# Fitting a minibinder to a NIPSNAP protein

The surface we want to cover has two parts. One is a stretch of beta strands, where a partner can meet both side chains and backbone. The other is formed by helices bearing aromatic and positively charged residues. Both belong to our target, a NIPSNAP domain-containing protein from Actinomycetes.

Here is the target: MIYELREYVAHDHTTDRVHDRFQKATIPLFERHGLELMGFWVDAGDPRRIVYLLRFEDEQAQRRAWEGFQKDPEWKDAKQTSETDGPIVAEMSSRNLLEVPYWPSSDTGGTR

And here is our starting minibinder, 65 residues long: MSLFDYYSEAELKELMKEFLREHNFSRSNLRYIVEFFIEELGGSSSEDFERLYELFEEVIEDMIP

Predicted structure:
């Protein structure tokens, strides 16, 4: 399992457009292309900052998922439409994360 | 030596995608990412930095959903 943590900061007046694009296009297209969304949050101290976490089986699955998403004509159209007046994401970061062997513990992972 | 003597822009963009998948990155640390990339491939920062920086910006922008 590989996890990818992403953070975006909208421009001063593009926050609603970022959320609208995620809700209407990005999230459904993540599902189509195998980008498993584990969480999606807004920073409690900065309403322009979103944070989301993806999970992939391995590095090859991560590569295939992003390539499929980025080539999808529906995504290309959604990005172009939302960014008619320029890019809507001002800042971004991406970080790959690996699991630690001791978490989740057996009691937190009480799936049967 | 200039990396553009050994690689096409298309080849460099593919290497950049792989490099970004292997490293934590943001727009704020992009200058360090470009220097690291040049060093890994054996290039010259004085010859290649500005052009590679522009290519990295294109690659990153395409990676933002």
């Amino acid at each position: 399992m590989i996890y990818e943590l992403r953070e975006y900061v909208a421009h001063d007046h593009t926050t609603d457009r970022v959320h609208d694009r995620f809700q209407k296009a990005t999230i459904p297209l993540f599902e189509r292309h195998g980008l498993e969304l584990m969480g999606f949050w807004v920073d409690a101290g900065d309403p322009r900052r979103i944070v989301y976490l993806l999970r992939f089986e391995d590095e090859q699955a991560q590569r295939r998922a992003w390539e499929g998403f980025q080539k999808d004509p529906e995504w290309k159209d959604a990005k172009q439409t939302s960014e008619t007046d320029g890019p809507i994401v001002a800042e971004m970061s991406s970080r790959n994360l690996l699991e630690v062997p001791y978490w989740p513990s057996s009691d937190t992972g009480g799936t049967r | 030596m200039s990396l553009f003597d050994y690689y096409s822009e298309a080849e460099l963009k593919e290497l950049m995608k792989e490099f970004l998948r292997e490293h934590n990155f943001s727009r704020s640390n992009l200058r360090y990412i470009v220097e690291f990339f040049i060093e890994e491939l054996g290039g010259s920062s004085s010859e290649d930095f500005e052009r590679l920086y522009e290519l990295f910006e294109e690659v990153i922008e395409d990676m933002i959903p």

Every structure and binding outcome here is a computer prediction, with nothing measured. The starting design has no reliable placement on the target, so we begin without contacts to consult. Each mutant is made from the best design so far and compared with it.

## 1. Position 21

We begin in the binder's first helix, changing arginine 21 to lysine. This is predicted to be damaging. The positive charge is conserved, and with neither version reliably placed, the cause is unclear.

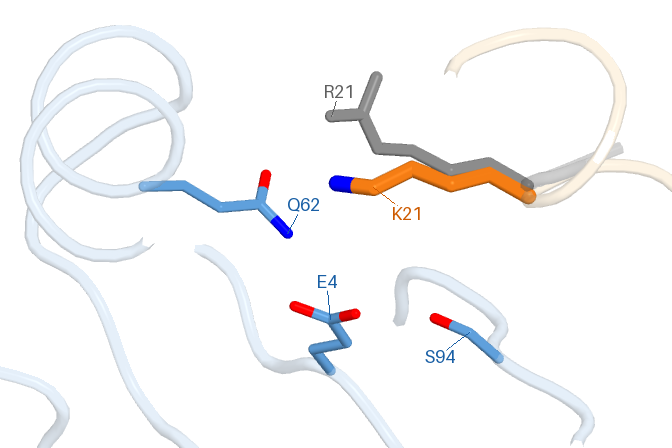
Arginine 21 (gray) to lysine (orange), with target Glu4, Gln62 and Ser94 (blue) and the old binder overlaid on the new pose. Here and below, any dashes link polar atoms that lie close in one sampled model; the text goes by what most predictions agree on, which may be fewer bonds.

## 2. Positions 26 and 63

Next come serine 26 to leucine, in a loop, and methionine 63 to asparagine, in the third helix. The prediction for the pair is damaging. The placement remains uncertain, and we cannot separate their effects.

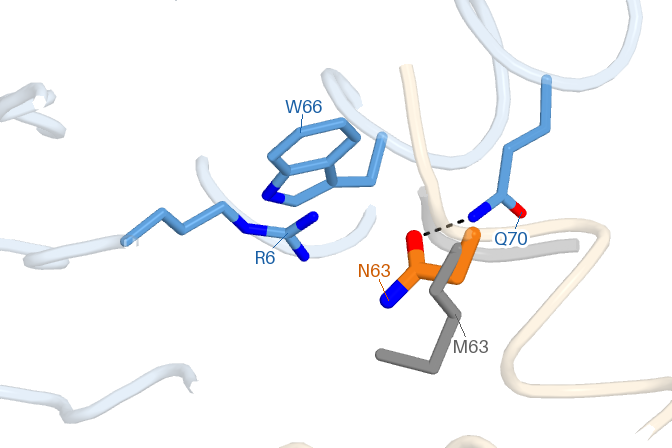
Methionine 63 to asparagine, with target Arg6, Trp66 and Gln70.

## 3. Position 18

Glutamate 18 to aspartate shortens an acidic side chain in the first helix. It is predicted to be tolerated, but with no gain and no settled pose, we keep the starting design.

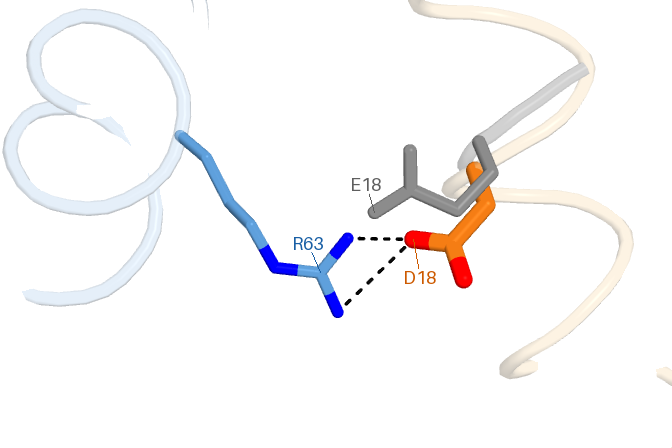
Glutamate 18 to aspartate, with target Arg63.

## 4. Position 65

At the binder's very end, we change proline 65 to aspartate. The model predicts damage. The added charge may be unwelcome, though we have no trustworthy contacts to check.

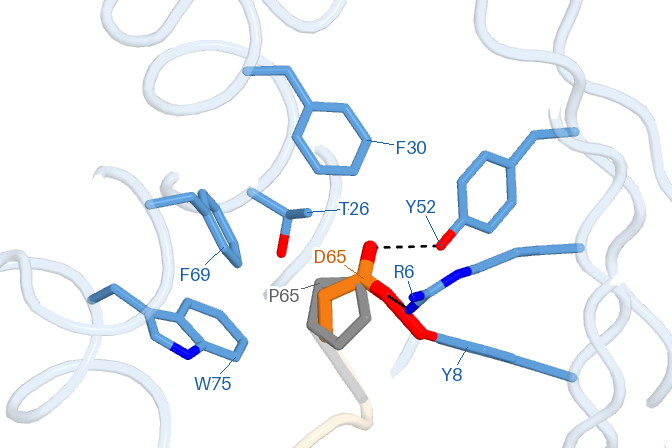
Proline 65 to aspartate, with target Tyr8, Phe30, Phe69 and Trp75.

## 5. Position 21

Arginine 21 to serine puts a small, neutral side chain on the first helix. Predicted binding is about the same, so this is tolerated. The pose stays unresolved, and we keep arginine.

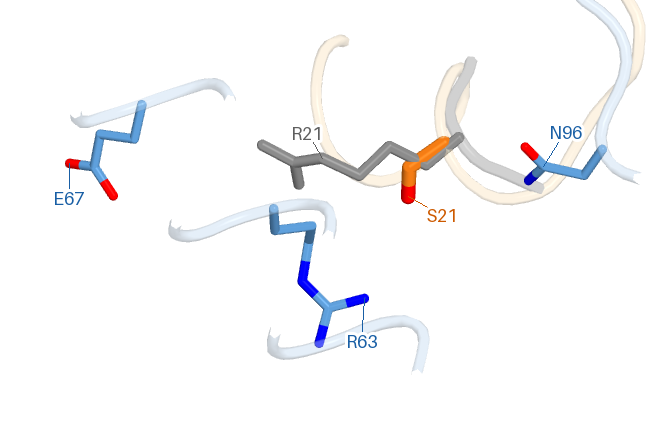
Arginine 21 to serine, with target Arg63, Glu67 and Asn96.

## 6. Position 18

Glutamate 18 to alanine removes a negative charge from the same helix. The replacement is predicted to be tolerated. It does not settle the binder's placement and is not retained.

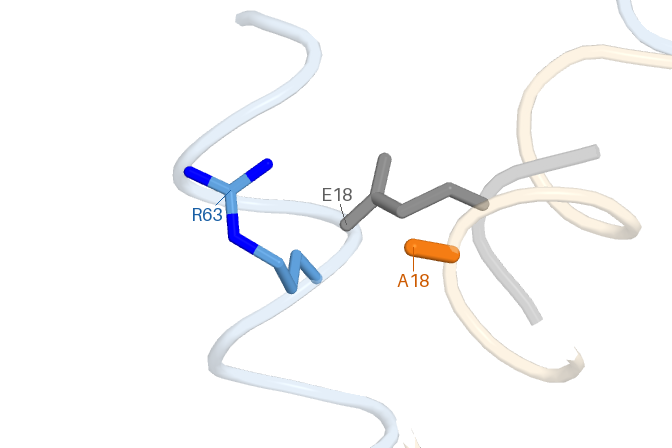
Glutamate 18 to alanine, with target Arg63.

## 7. Position 64

In the binder's tail, we try isoleucine 64 to tryptophan. It is predicted to be damaging. The large ring may be hard to accommodate, but without a dependable pose that is a guess.

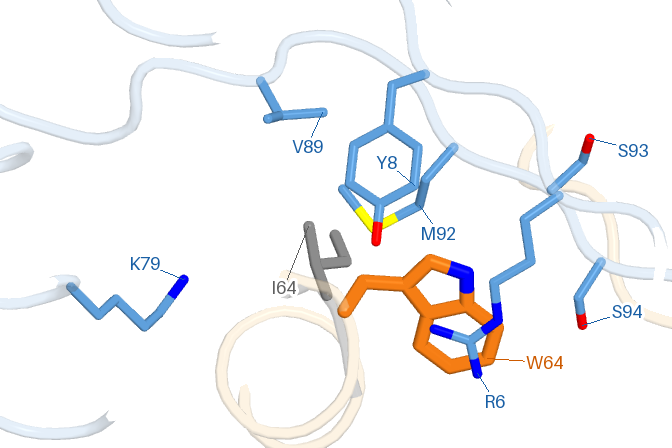
Isoleucine 64 to tryptophan, with target Tyr8, Lys79, Val89 and Met92.

## 8. Position 61

Glutamate 61 to aspartate shortens a third-helix side chain while keeping its charge. The model finds it tolerated. The binding geometry is still uncertain, and the starting design stands.

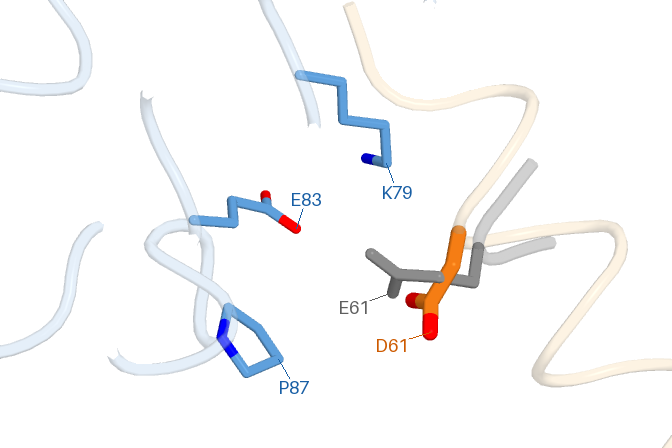
Glutamate 61 to aspartate, with target Lys79, Glu83 and Pro87.

## 9. Position 22

Glutamate 22 to arginine reverses a charge on the first helix. The reversal is predicted to be tolerated. No clear interface emerges, and we leave it behind.

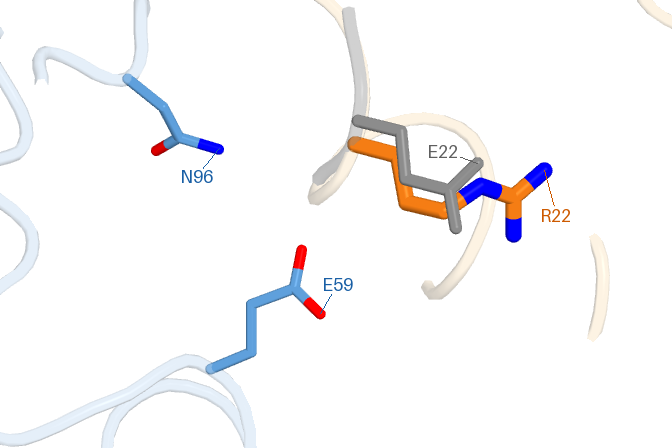
Glutamate 22 to arginine, with target Glu59 and Asn96.

## 10. Positions 27 and 61

We combine arginine 27 to lysine, in a loop, with glutamate 61 to glutamine, in the third helix. Together they are predicted to be advantageous, and this mutant becomes the best design so far.

Now we have a pose to read. Binder Lys27 lies against target Glu91 and forms a salt bridge with it. Binder Gln61 rests on target Pro87 and hydrogen-bonds to the backbone of target Val89, while its own backbone bonds to target Lys79. Glutamine's amide can donate a hydrogen bond, which the charged glutamate and aspartate cannot. That may help, but neither replacement can take the credit alone.

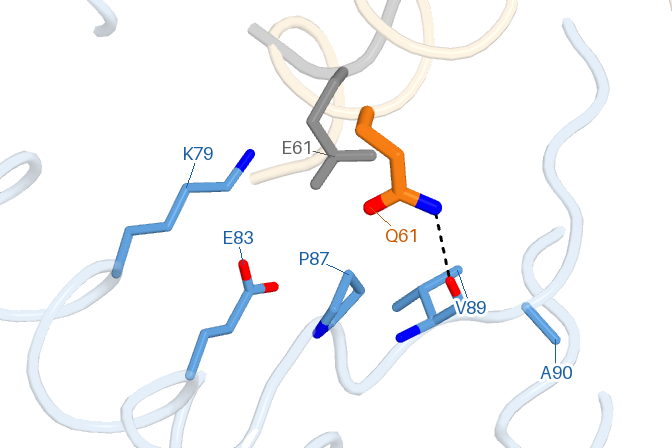
Glutamate 61 to glutamine, with target Lys79, Pro87 and Val89.

## 11. Position 63

We change methionine 63 to aspartate at the end of the third helix. The methionine touches target Met92, and its backbone hydrogen-bonds to target Arg6. The replacement is predicted to be damaging. The pose becomes unreliable, perhaps because a short, polar side chain is a poor partner for Met92. The earlier mutant containing asparagine here fits that reading.

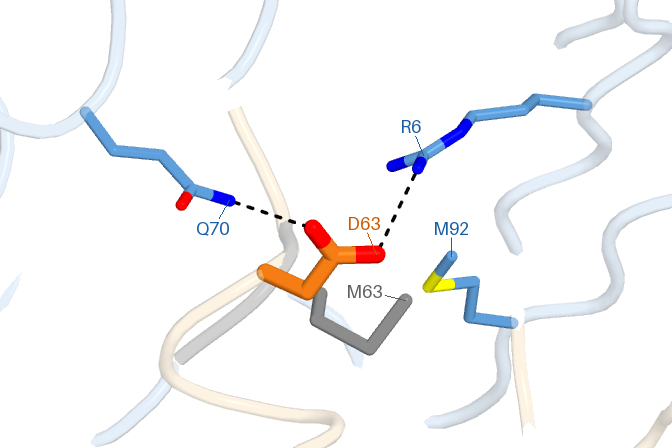
Methionine 63 to aspartate, with target Arg6, Gln70 and Met92.

## 12. Positions 21 and 61

This mutant pairs arginine 21 to threonine with glutamine 61 to tryptophan. The arginine sits near the like charge of target Arg63 and bonds through its backbone to target Asn96; the glutamine meets target Lys79, Pro87 and Val89. The predicted effect is damaging. We lose the defined pose, possibly through losing glutamine's amide, although either replacement could be responsible.

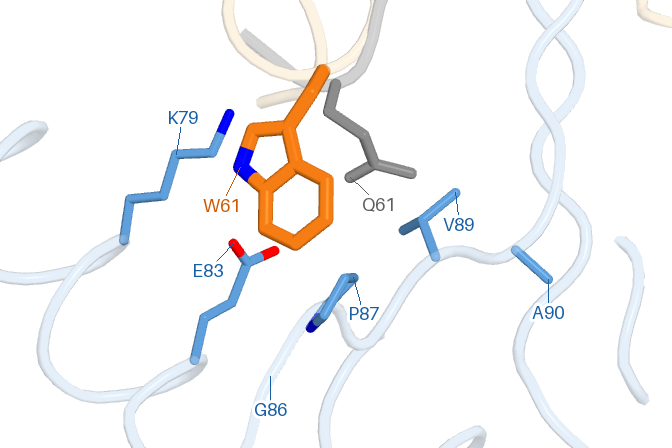
Glutamine 61 to tryptophan, with target Lys79, Pro87 and Val89.

## 13. Position 26

Serine 26 to methionine alters a loop residue that rests against target Ser93. It is predicted to be damaging. The binder can no longer be placed reliably, suggesting that a long, nonpolar side chain fits poorly beside this strand.

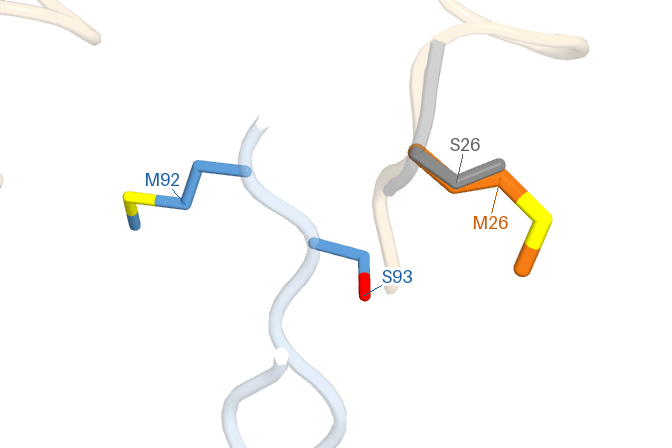
Serine 26 to methionine, with target Met92 and Ser93.

## 14. Position 26

At that same contact with target Ser93, we try serine 26 to isoleucine. This is predicted to be severely damaging, and again the pose is uncertain. Bulk is a plausible problem for methionine, isoleucine and the earlier paired leucine alike. Isoleucine also branches next to the backbone, which may further restrict the loop.

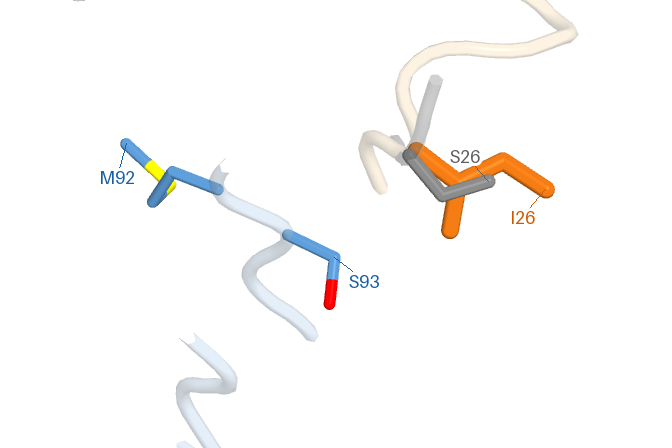
Serine 26 to isoleucine, with target Met92 and Ser93.

## 15. Position 61

Glutamine 61 to isoleucine replaces the residue that meets target Lys79, Pro87 and Val89. The model rates it damaging and offers no dependable pose. Like tryptophan, isoleucine lacks glutamine's flexible amide, so the hydrogen bond to Val89 may matter more than added nonpolar surface.

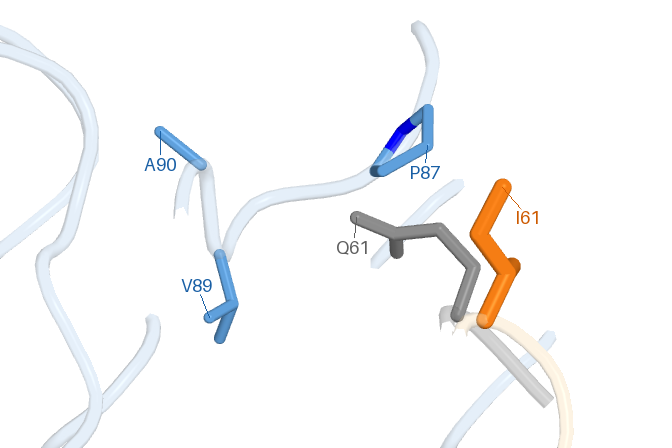
Glutamine 61 to isoleucine, with target Pro87, Val89 and Ala90.

## 16. Position 21

Now we change arginine 21 to leucine. Recall that this binder arginine lies close to target Arg63, with its backbone bonded to target Asn96. The replacement is predicted to be advantageous, and we carry it forward.

Leu21 keeps the backbone bond and nestles against target Gln62, Arg63 and Trp66. It probably trades charge repulsion for nonpolar contact. Lysine keeps the charge, while serine and threonine offer less surface for packing. Those comparisons are loose, since lysine and serine appear in the starting design and threonine comes with another replacement.

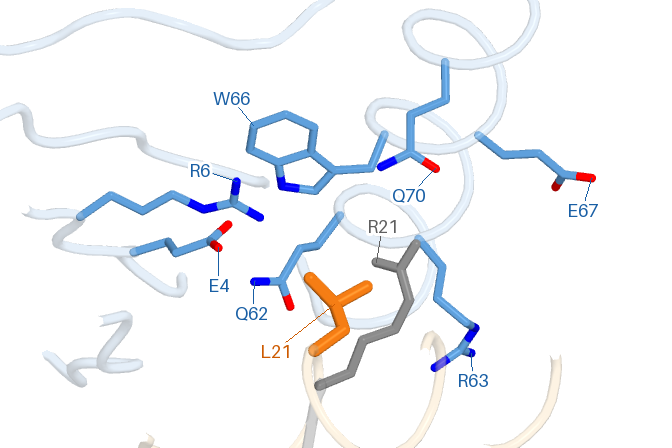
Arginine 21 to leucine, with target Gln62, Arg63 and Trp66.

## 17. Position 65

We return to the tail for proline 65 to alanine. The proline sits among target Tyr8, Thr26, Phe30, Trp66, Phe69 and Trp75, and its backbone hydrogen-bonds to the target's own Arg21. This is predicted to be strongly advantageous, so alanine joins the best design so far.

Ala65 keeps the aromatic contacts and the bond to target Arg21, and adds backbone hydrogen bonds to target Tyr8 and Thr26. It no longer packs against Thr26, and binder Ser26 loses touch with target Ser93. Removing proline's ring likely frees the chain end to reach polar partners. A methyl group suits these aromatic surroundings, whereas aspartate's charge presumably does not.

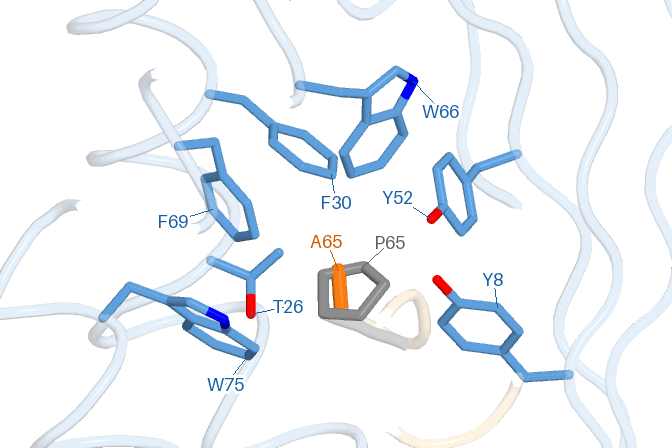
Proline 65 to alanine, with target Tyr8, Thr26, Phe30, Trp66, Phe69 and Trp75.

## 18. Positions 24 and 25

In the loop after the first helix, we combine asparagine 24 to proline with phenylalanine 25 to isoleucine. The asparagine touches target Arg95 and hydrogen-bonds to the backbone of target Asn96. The phenylalanine lies on target Met92 and Ser94, pairing backbone to backbone with the latter. The combination is predicted to be damaging.

Pro24 still touches Arg95 but loses the hydrogen bond, and Ile25 keeps its Ser94 contacts but leaves Met92. Farther away, binder Gln61 and Asp62 lose their bonds to target Val89 and Lys79, respectively, and binder Glu22 approaches the like charge of target Glu59. Any of these shifts could contribute.

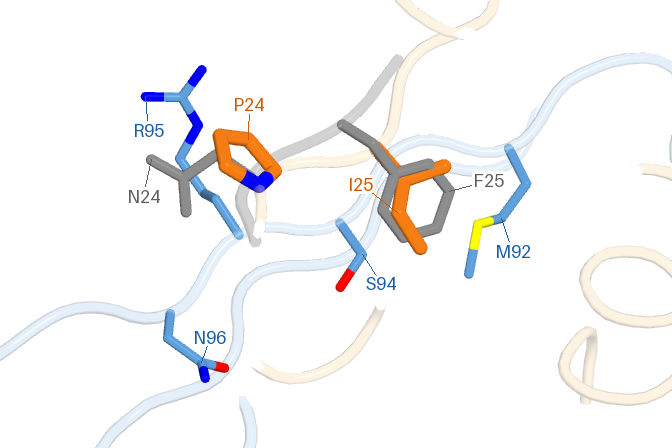
Asparagine 24 to proline and phenylalanine 25 to isoleucine, with target Met92, Ser94, Arg95 and Asn96.

## 19. Positions 25 and 60

Here phenylalanine 25 to isoleucine accompanies isoleucine 60 to tyrosine, in the third helix. Both original residues touch target Met92, and the phenylalanine also engages target Ser94. The model predicts a damaging result.

Ile25 preserves those contacts, Tyr60 touches Met92 and adds a hydrogen bond to its backbone, and binder Leu21 regains contact with target Trp66. However, binder Asn24 loses its bond to target Asn96, binder Lys27 its salt bridge to target Glu91, and binder Gln61 its contact with target Pro87. These losses seem to outweigh the gains, though we cannot blame either replacement alone.

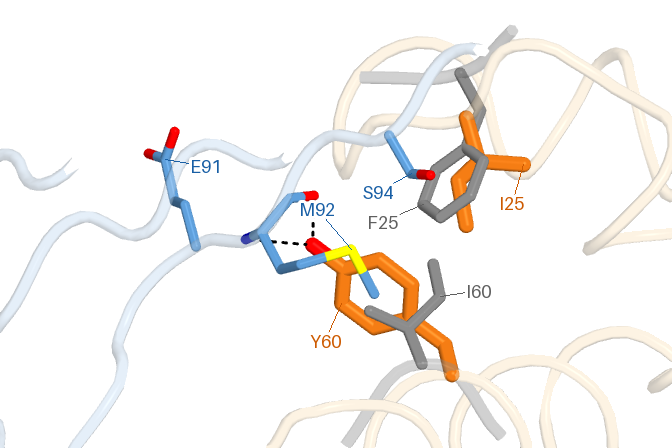
Phenylalanine 25 to isoleucine and isoleucine 60 to tyrosine, with target Glu91, Met92 and Ser94.

## What this target wants

The best design overall is mutant 17: MSLFDYYSEAELKELMKEFLLEHNFSKSNLRYIVEFFIEELGGSSSEDFERLYELFEEVIQDMIA

It carries arginine 21 to leucine, arginine 27 to lysine, glutamate 61 to glutamine and proline 65 to alanine. Its predicted binding is far better than the starting design's, and its interface is modelled with confidence.

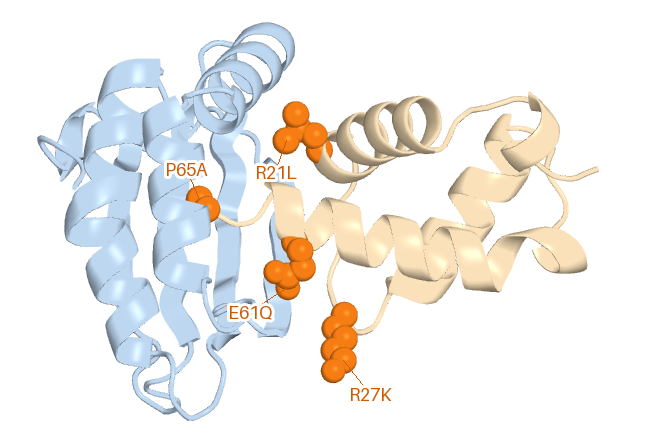
The final complex, with the target pale blue, the binder pale orange and the replaced side chains as orange spheres.

At the binder's tail, the predictions favor a small, nonpolar residue 65 among the target's aromatic rings, with its backbone available for hydrogen bonds. They favor keeping the nonpolar Ile64 and Met63 beside it, and an amide at 61 to reach the backbone of target Val89.

Along the target's strands, the favored design lays Phe25 and Ile60 on target Met92, bonds Asn24 to target Asn96 and pairs Lys27 with target Glu91, though none of these binder positions is tested alone. On the first helix, it meets target Arg63 with a nonpolar Leu21 and a salt bridge from Glu18.

The predictions argue against positive charge at binder position 21, bulky nonpolar side chains at 26 or 61, and aspartate at 63 or 65. They also favor preserving the existing polar contacts over adding a new one at their expense.